Q: The target is a ligase-CoA domain-containing protein from Nanoarchaeota.

Target sequence: MVIYIYTNGGGEGVLTTDALEENNIKIEETPEDVKEKLKSILPSFASFHNPIDTTAQANEDQYIEGLKILLNDPRTEGIIAILLPQLPFFTEKFPEKLSKIINKKIPLVFLIYGGGFTEQIKIYVEEYLPVFESPEEAAKALSFLLRLKRNNWI

Starting minibinder: MSPRDRLLERRLKIVAALIEWMKEDIENADEEPEEAEELLEMFEEIYDIAKEAFDAGEPVSDKGRQDIIAITLLKD

The predicted pose of the binder on its target:
Amino acid sequence: MVIYIYTNGGGEGVLTTDALEENNIKIEETPEDVKEKLKSILPSFASFHNPIDTTAQANEDQYIEGLKILLNDPRTEGIIAILLPQLPFFTEKFPEKLSKIINKKIPLVFLIYGGGFTEQIKIYVEEYLPVFESPEEAAKALSFLLRLKRNNWI
Amino acid sequence: MSPRDRLLERRLKIVAALIEWMKEDIENADEEPEEAEELLEMFEEIYDIAKEAFDAGEPVSDKGRQDIIAITLLKD
């Protein structure tokens, strides 16, 4: 079972890894077959280790398809998805596209840094998914959800 | 009531039902793990703060709203 950090910026991936470890969550390496699927979707400079880094070059469809690969993998136990403010290839359609791939059996929280376009995205994404603005809050929320799910309370 | 407020009200009802289920589950357990009581306390705190603000017609904090969303998303 794997807990993923899925980010468009590597620095936030590191901070979020640290925040998860403070909540007794160890992220594990991305399985090789999952890496192969991601390589077929994401930009050539992406990192497929965990944290997975799509880079700022990913458009919204690439980001969504990569996330869908993780959500459809039966080894996925939970995900923190991260959006930094620099989204030159995203549109206002992103929240609707995201809503179509949600897997309610897998804890998924967003970390979205506010400012400009991302503030608009945050408002619409939170209709479907929880959205936090710090690695610490996102990690605590995921930890809480994982503990509830492992005890069969959600 | 706004559509957002109506959705939050529905989610608060779901959380209240989950809290009651957790209490029954804990009361019926032969051995009560410390983590179960801790999780229930966290869950009740999240609910109580948000419910009090909602009933008073006051804004629920962003953190409280996001926690409520997170909990109720997986219940379906």
């Amino acid at each position: 079972m794997v807990i993923y950090i899925y980010t468009n910026g590597g620095g936030e991936g590191v901070l979020t890894t640290d925040a998860l470890e403070e909540n007794n969550i160890k992220i594990e390496e991305t399985p090789e077959d999952v890496k192969e699927k991601l390589k077929s979707i994401l930009p050539s400079f992406a990192s497929f280790h965990n944290p997975i880094d799509t880079t700022a070059q990913a458009n919204e469809d690439q980001y969504i398809e990569g996330l869908k690969i993780l959500l459809n993998d039966p080894r996925t136990e939970g995900i923190i998805a991260i959006l930094l403010p620099q989204l030159p290839f995203f549109t206002e359609k992103f929240p609707e596209k995201l809503s179509k791939i949600i897997n309610k059996k897998i804890p998924l929280v967003f970390l979205i840094y506010g400012g400009g376009f991302t503030e608009q995205i945050k408002i619409y994404v939170e209709e479907y998914l929880p959205v936090f603005e710090s690695p610490e809050e996102a990690a605590k929320a995921l930890s809480f959800l994982l503990r509830l799910k492992r005890n069969n309370w959600i | 009531m706004s559509p957002r407020d109506r959705l939050l009200e529905r989610r608060l009802k779901i959380v209240a039902a989950l809290i009651e289920w957790m209490k029954e589950d804990i009361e019926n357990a032969d051995e009560e793990p410390e983590e179960a009581e801790e999780l229930l306390e966290m869950f009740e705190e999240i609910y109580d703060i948000a419910k009090e603000a909602f009933d008073a017609g006051e804004p629920v904090s962003d953190k409280g709203r996001q926690d409520i969303i997170a909990i109720t998303l997986l219940k379906d």

All structures and changes in binding here are computed predictions, not laboratory measurements.

The first round changes the binder's isoleucine 46 to methionine, in helix 2. What happens?

A: The starting design, our reference, cannot be placed reliably on the target, so its contacts are unknown. Predicted binding stays about level, and the mutation is not kept. Met46 only grazes target Phe144, probably too lightly to matter.

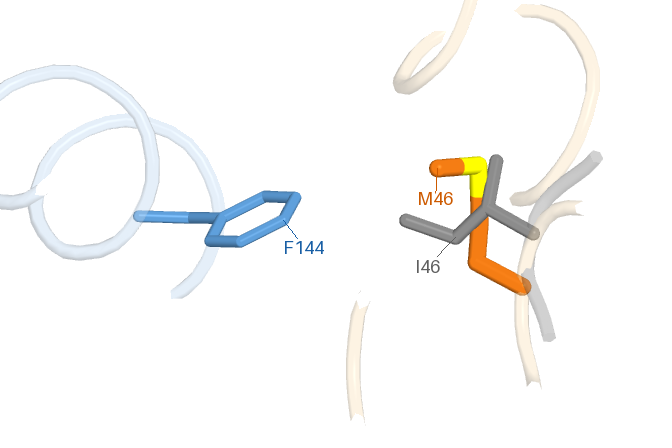
Isoleucine 46 to methionine beside target Phe144, with the old side chain gray, the new one orange and target residues blue. Each close-up shows one of several predicted models, with close polar atoms joined by dashes; the text follows the consensus of the predictions, so the two can differ.

Q: What about aspartate 25 to leucine in helix 1, with glutamine 66 to asparagine in helix 3?

A: The pair is predicted to bind worse than the reference. Its placement is uncertain too, so contacts offer no explanation.

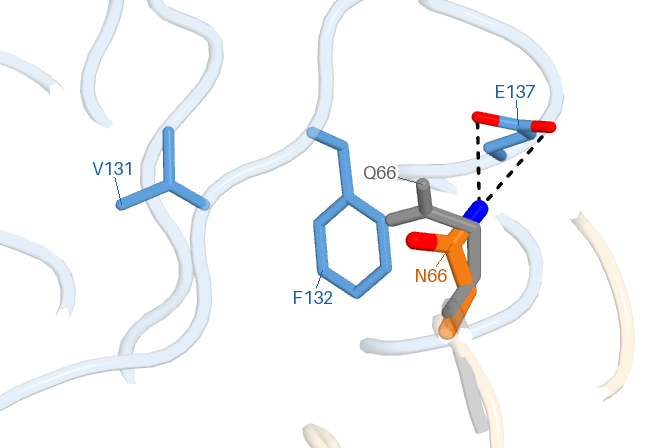
Glutamine 66 to asparagine near target Val131, Phe132 and Glu137, with the old binder overlaid on the new pose.

Q: And leucine 74 to glutamate, in the loop after helix 3?

A: That gives a predicted loss. A charge may be unwelcome there, but without a dependable pose this is a guess.

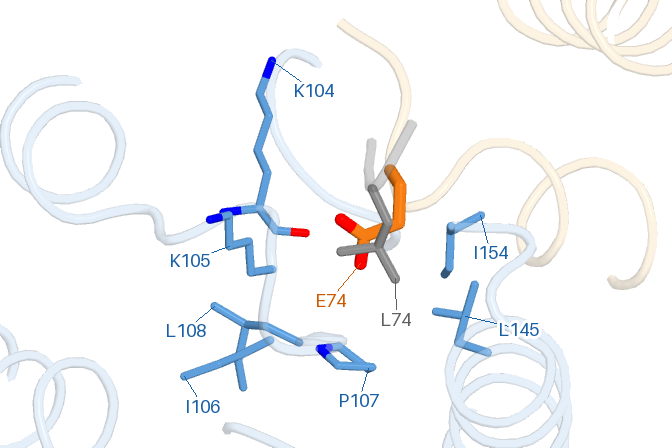
Leucine 74 to glutamate near target Lys104, Pro107, Leu145 and Ile154.

Q: How do arginine 4 to lysine and isoleucine 26 to serine, both in helix 1, fare?

A: The modelled interface deteriorates. The docking remains unresolved, and neither mutation can be singled out.

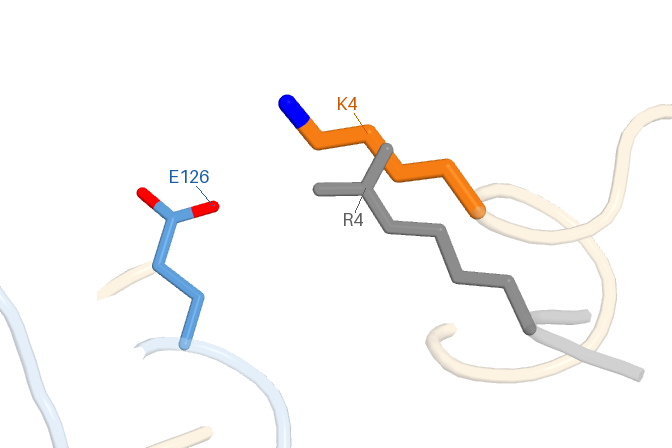
Arginine 4 to lysine beside target Glu126.

Q: What does methionine 42 to leucine do in helix 2?

A: Although the position stays hydrophobic, the variant is predicted to bind worse. No trustworthy contacts show why.

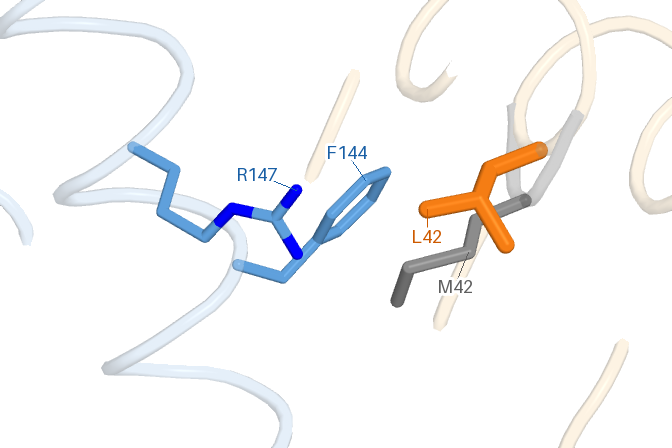
Methionine 42 to leucine near target Phe144 and Arg147.

Q: The next round pairs leucine 39 to tryptophan in helix 2 with leucine 74 to threonine in the loop. The result?

A: A predicted loss, with the binder's position too uncertain to interpret. The starting design is still the reference.

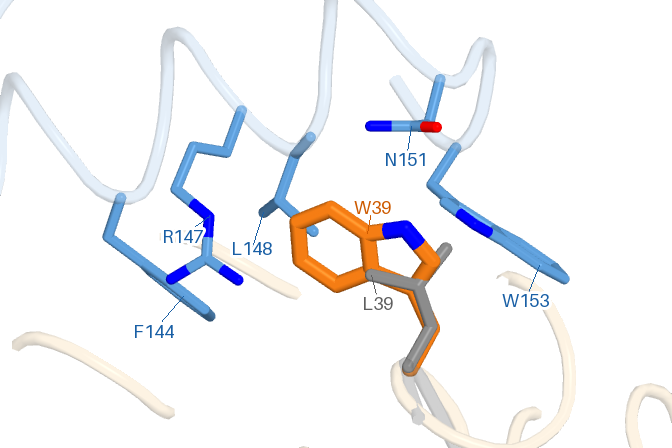
Leucine 39 to tryptophan near target Phe144, Arg147 and Trp153, with the old binder overlaid on the new pose.

Q: What about leucine 73 to glutamine, at the end of helix 3?

A: The modelled interface improves greatly, and this becomes the reference. Gln73 hydrogen-bonds to the backbone of target Leu108. A leucine side chain cannot make that bond, which plausibly helps fix the binder in one position.

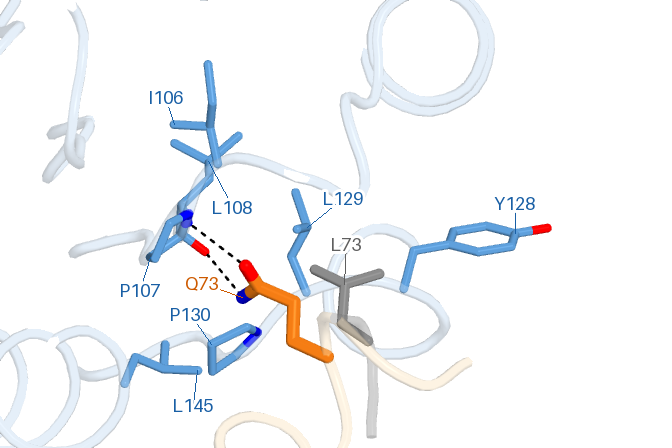
Leucine 73 to glutamine near target Pro107, Leu108 and Pro130.

Q: Binder Ala70, in helix 3, rests against target Pro130 and Phe144. What comes of alanine 70 to valine?

A: It is predicted to bind worse, so alanine stays. Valine additionally reaches target Phe132 and Leu145, but binder Asp62 loses its salt bridge to target Lys122, and binder Ile69 leaves target Glu126. The branched side chain may shift the helix, trading polar contacts for local packing.

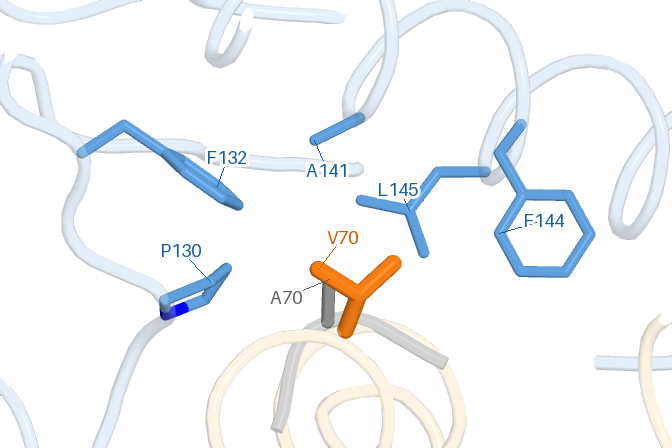
Alanine 70 to valine among target Pro130, Phe132, Phe144 and Leu145.

Q: On the same helix, Asp67 just brushes target Phe132 and Phe144. How does aspartate 67 to methionine fare?

A: It brings a large predicted gain and is carried forward. Met67 nestles against target Phe132, Ala141 and Phe144, a hydrophobic patch that likely suits a flexible nonpolar chain far better than a carboxylate. Binder Trp21 also picks up target Asn152, and binder Leu74 reaches target Lys149.

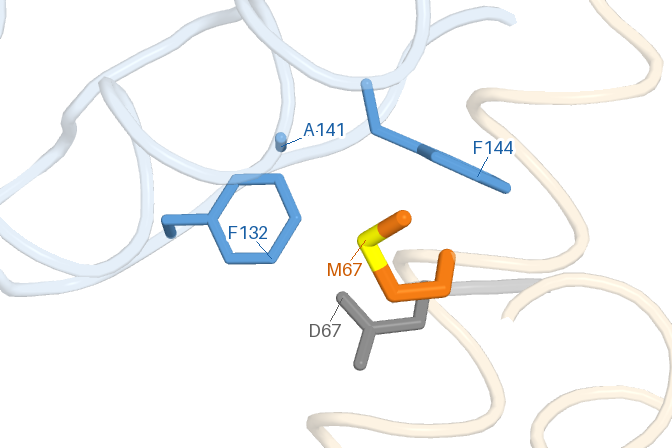
Aspartate 67 to methionine among target Phe132, Ala141 and Phe144.

Q: Binder Pro3, in helix 1, has no lasting contact with the target. What about proline 3 to arginine?

A: Predicted binding is essentially unchanged, and the reference stands. Arg3 forms a salt bridge with target Glu127, but it may be too exposed to water to add much.

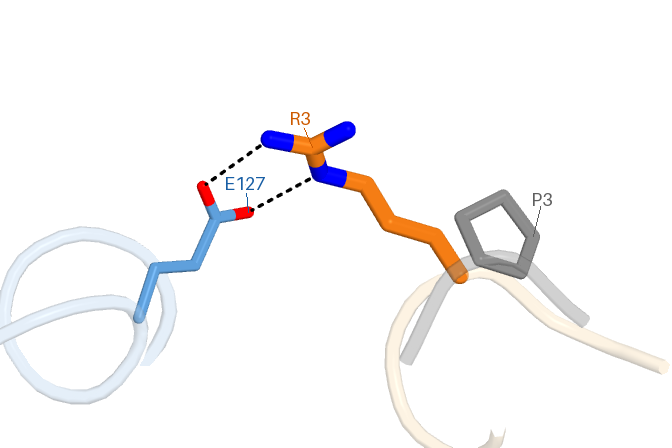
Proline 3 to arginine beside target Glu127.

Q: Binder Leu39 lies against target Phe144, Arg147 and Trp153. What follows from leucine 39 to glycine?

A: The modelled interface deteriorates sharply, so leucine stays. Gly39 hardly reaches target Phe144 and Arg147, and binder Glu38 loses its salt bridge to that arginine. Glycine probably leaves a gap in the packing and may also loosen helix 2.

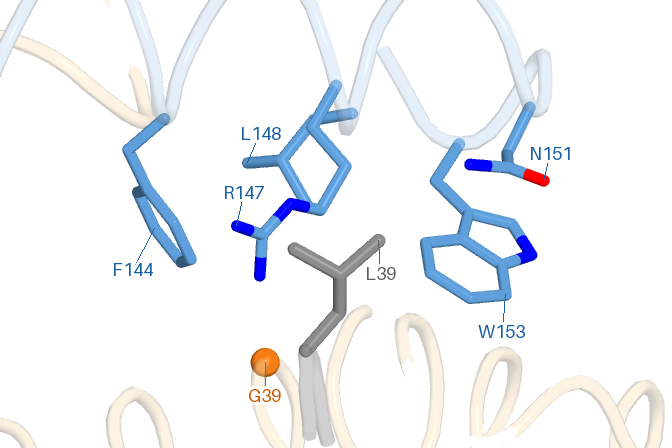
Leucine 39 to glycine near target Phe144, Arg147, Leu148 and Trp153.

Q: Binder Trp21 in helix 1 touches target Asn152 and Trp153, while binder Phe43 in helix 2 touches target Phe144 and Leu148. What about tryptophan 21 to glutamate with phenylalanine 43 to valine?

A: This variant is predicted to bind better and becomes the reference. Glu21 still touches target Trp153, Val43 keeps both partners, and binder Leu18 now meets Trp153 too. Smaller side chains may let the helices settle more closely, though neither mutation can be credited alone.

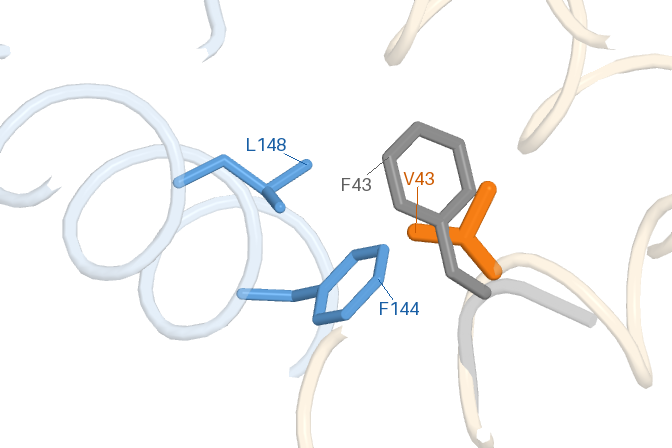
Phenylalanine 43 to valine beside target Phe144 and Leu148.

Q: Binder Gln66 hydrogen-bonds to target Glu126 and the Val131 backbone, and lies against Val131 and Phe132. Binder Gln73 bonds to the target's Leu108 backbone. What do glutamine 66 to aspartate and glutamine 73 to leucine do together?

A: They cause a large predicted loss and are dropped. Those hydrogen bonds vanish, Asp66 puts a negative charge near target Glu126, and Leu73 rests on target Lys104 instead. Both lost bonds and repulsion probably contribute. The earlier round at position 73 also favors glutamine, but this one cannot divide the blame.

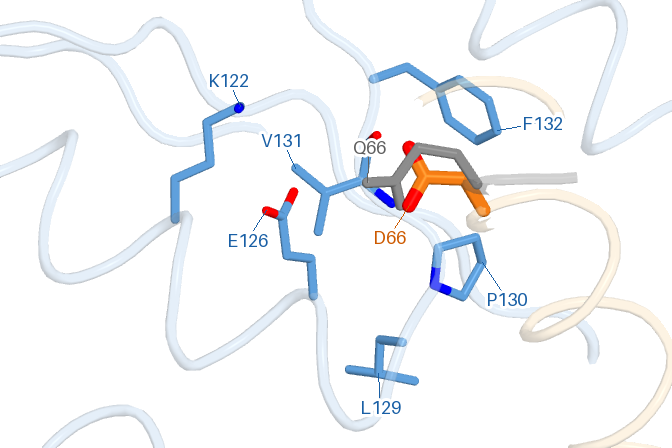
Glutamine 66 to aspartate near target Glu126, Val131 and Phe132.

Q: Binder Ile69, in helix 3, sits against target Glu126, Leu129 and Pro130. How about isoleucine 69 to proline?

A: The modelled interface deteriorates, and the reference holds. Pro69 only skims those residues, and binder Gln66 loses its hydrogen bond to target Glu126. Proline lacks a backbone amide hydrogen and likely distorts the helix.

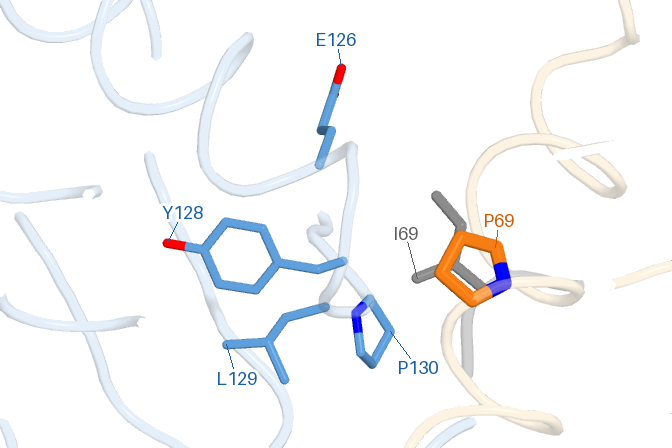
Isoleucine 69 to proline near target Glu126, Leu129 and Pro130.

Q: Binder Arg11, in helix 1, hydrogen-bonds to the backbone of target Glu127. What does arginine 11 to alanine do?

A: The design is predicted to bind far worse, so arginine stays. Ala11 makes no persistent contact, and binder Arg4 and Arg65 lose their salt bridges to target Glu126, with Arg4 turning to Glu127. The long side chain of Arg11 seems to keep this polar network aligned.

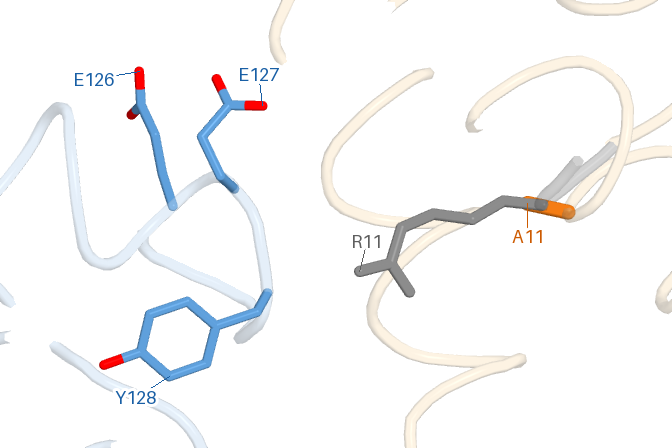
Arginine 11 to alanine near target Glu126, Glu127 and Tyr128.

Q: Binder Ala36, in helix 2, touches target Trp153. And alanine 36 to valine?

A: The prediction hardly moves, and alanine is retained. Val36 touches the same ring while binder Asp25 loses its packing there, so the extra bulk may simply replace a neighbor's contact.

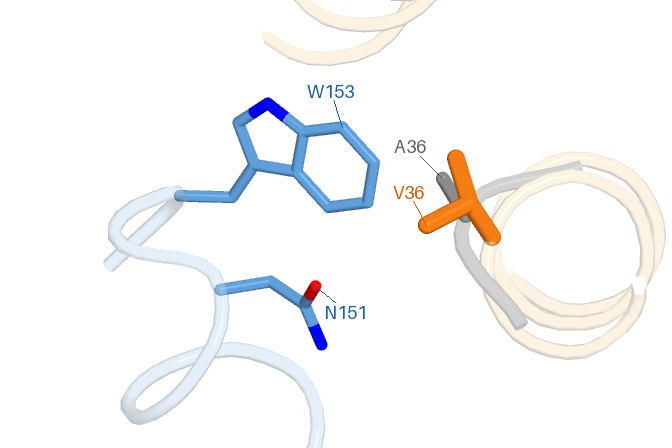
Alanine 36 to valine beside target Asn151 and Trp153.

Q: Which design ranks best overall?

A: The one combining leucine 73 to glutamine, aspartate 67 to methionine, tryptophan 21 to glutamate and phenylalanine 43 to valine. It is predicted to bind far better than the start, with a confidently modelled interface.

Its sequence: MSPRDRLLERRLKIVAALIEEMKEDIENADEEPEEAEELLEMVEEIYDIAKEAFDAGEPVSDKGRQMIIAITQLKD

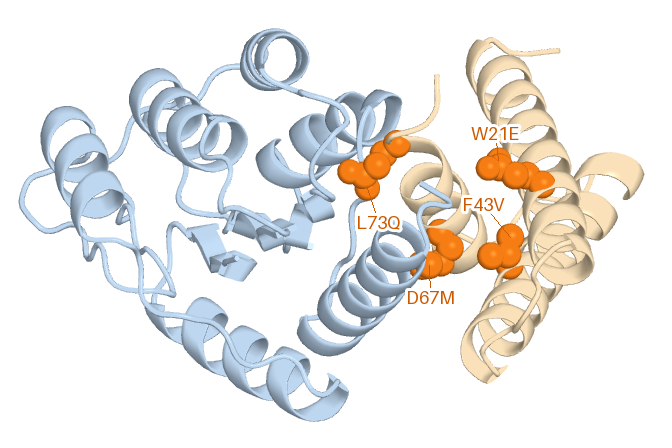
The whole final complex, with the target pale blue, the binder pale orange and side chains that differ from the start as orange spheres.

Q: What does this target want from a binder?

A: The predictions favor nonpolar side chains around target Phe144, notably binder Met67 and Leu39, with Met42, Val43, Ile46 and Ile71 alongside. Binder Ile69 and a small Ala70 cover target Pro130, helices 1 and 2 gather around target Trp153, and binder Leu74 lies along the target loop from Lys104 to Pro107.

They also favor long polar side chains that reach the target's backbone: binder Gln73 to Leu108, Arg11 to Glu127 and Gln66 to Val131, although position 66 is only ever changed alongside another. Salt bridges surround these, including binder Arg4 and Arg65 with target Glu126, and binder Glu35 and Glu38 with target Arg147.

The predictions argue against a carboxylate facing the hydrophobic patch, and probably another acid close to target Glu126. They also disfavor glycine at binder position 39, proline at 69, valine at 70, and side chains unable to hydrogen-bond at 11 or 73. An extra contact alone does not ensure a predicted gain, especially when it displaces existing ones.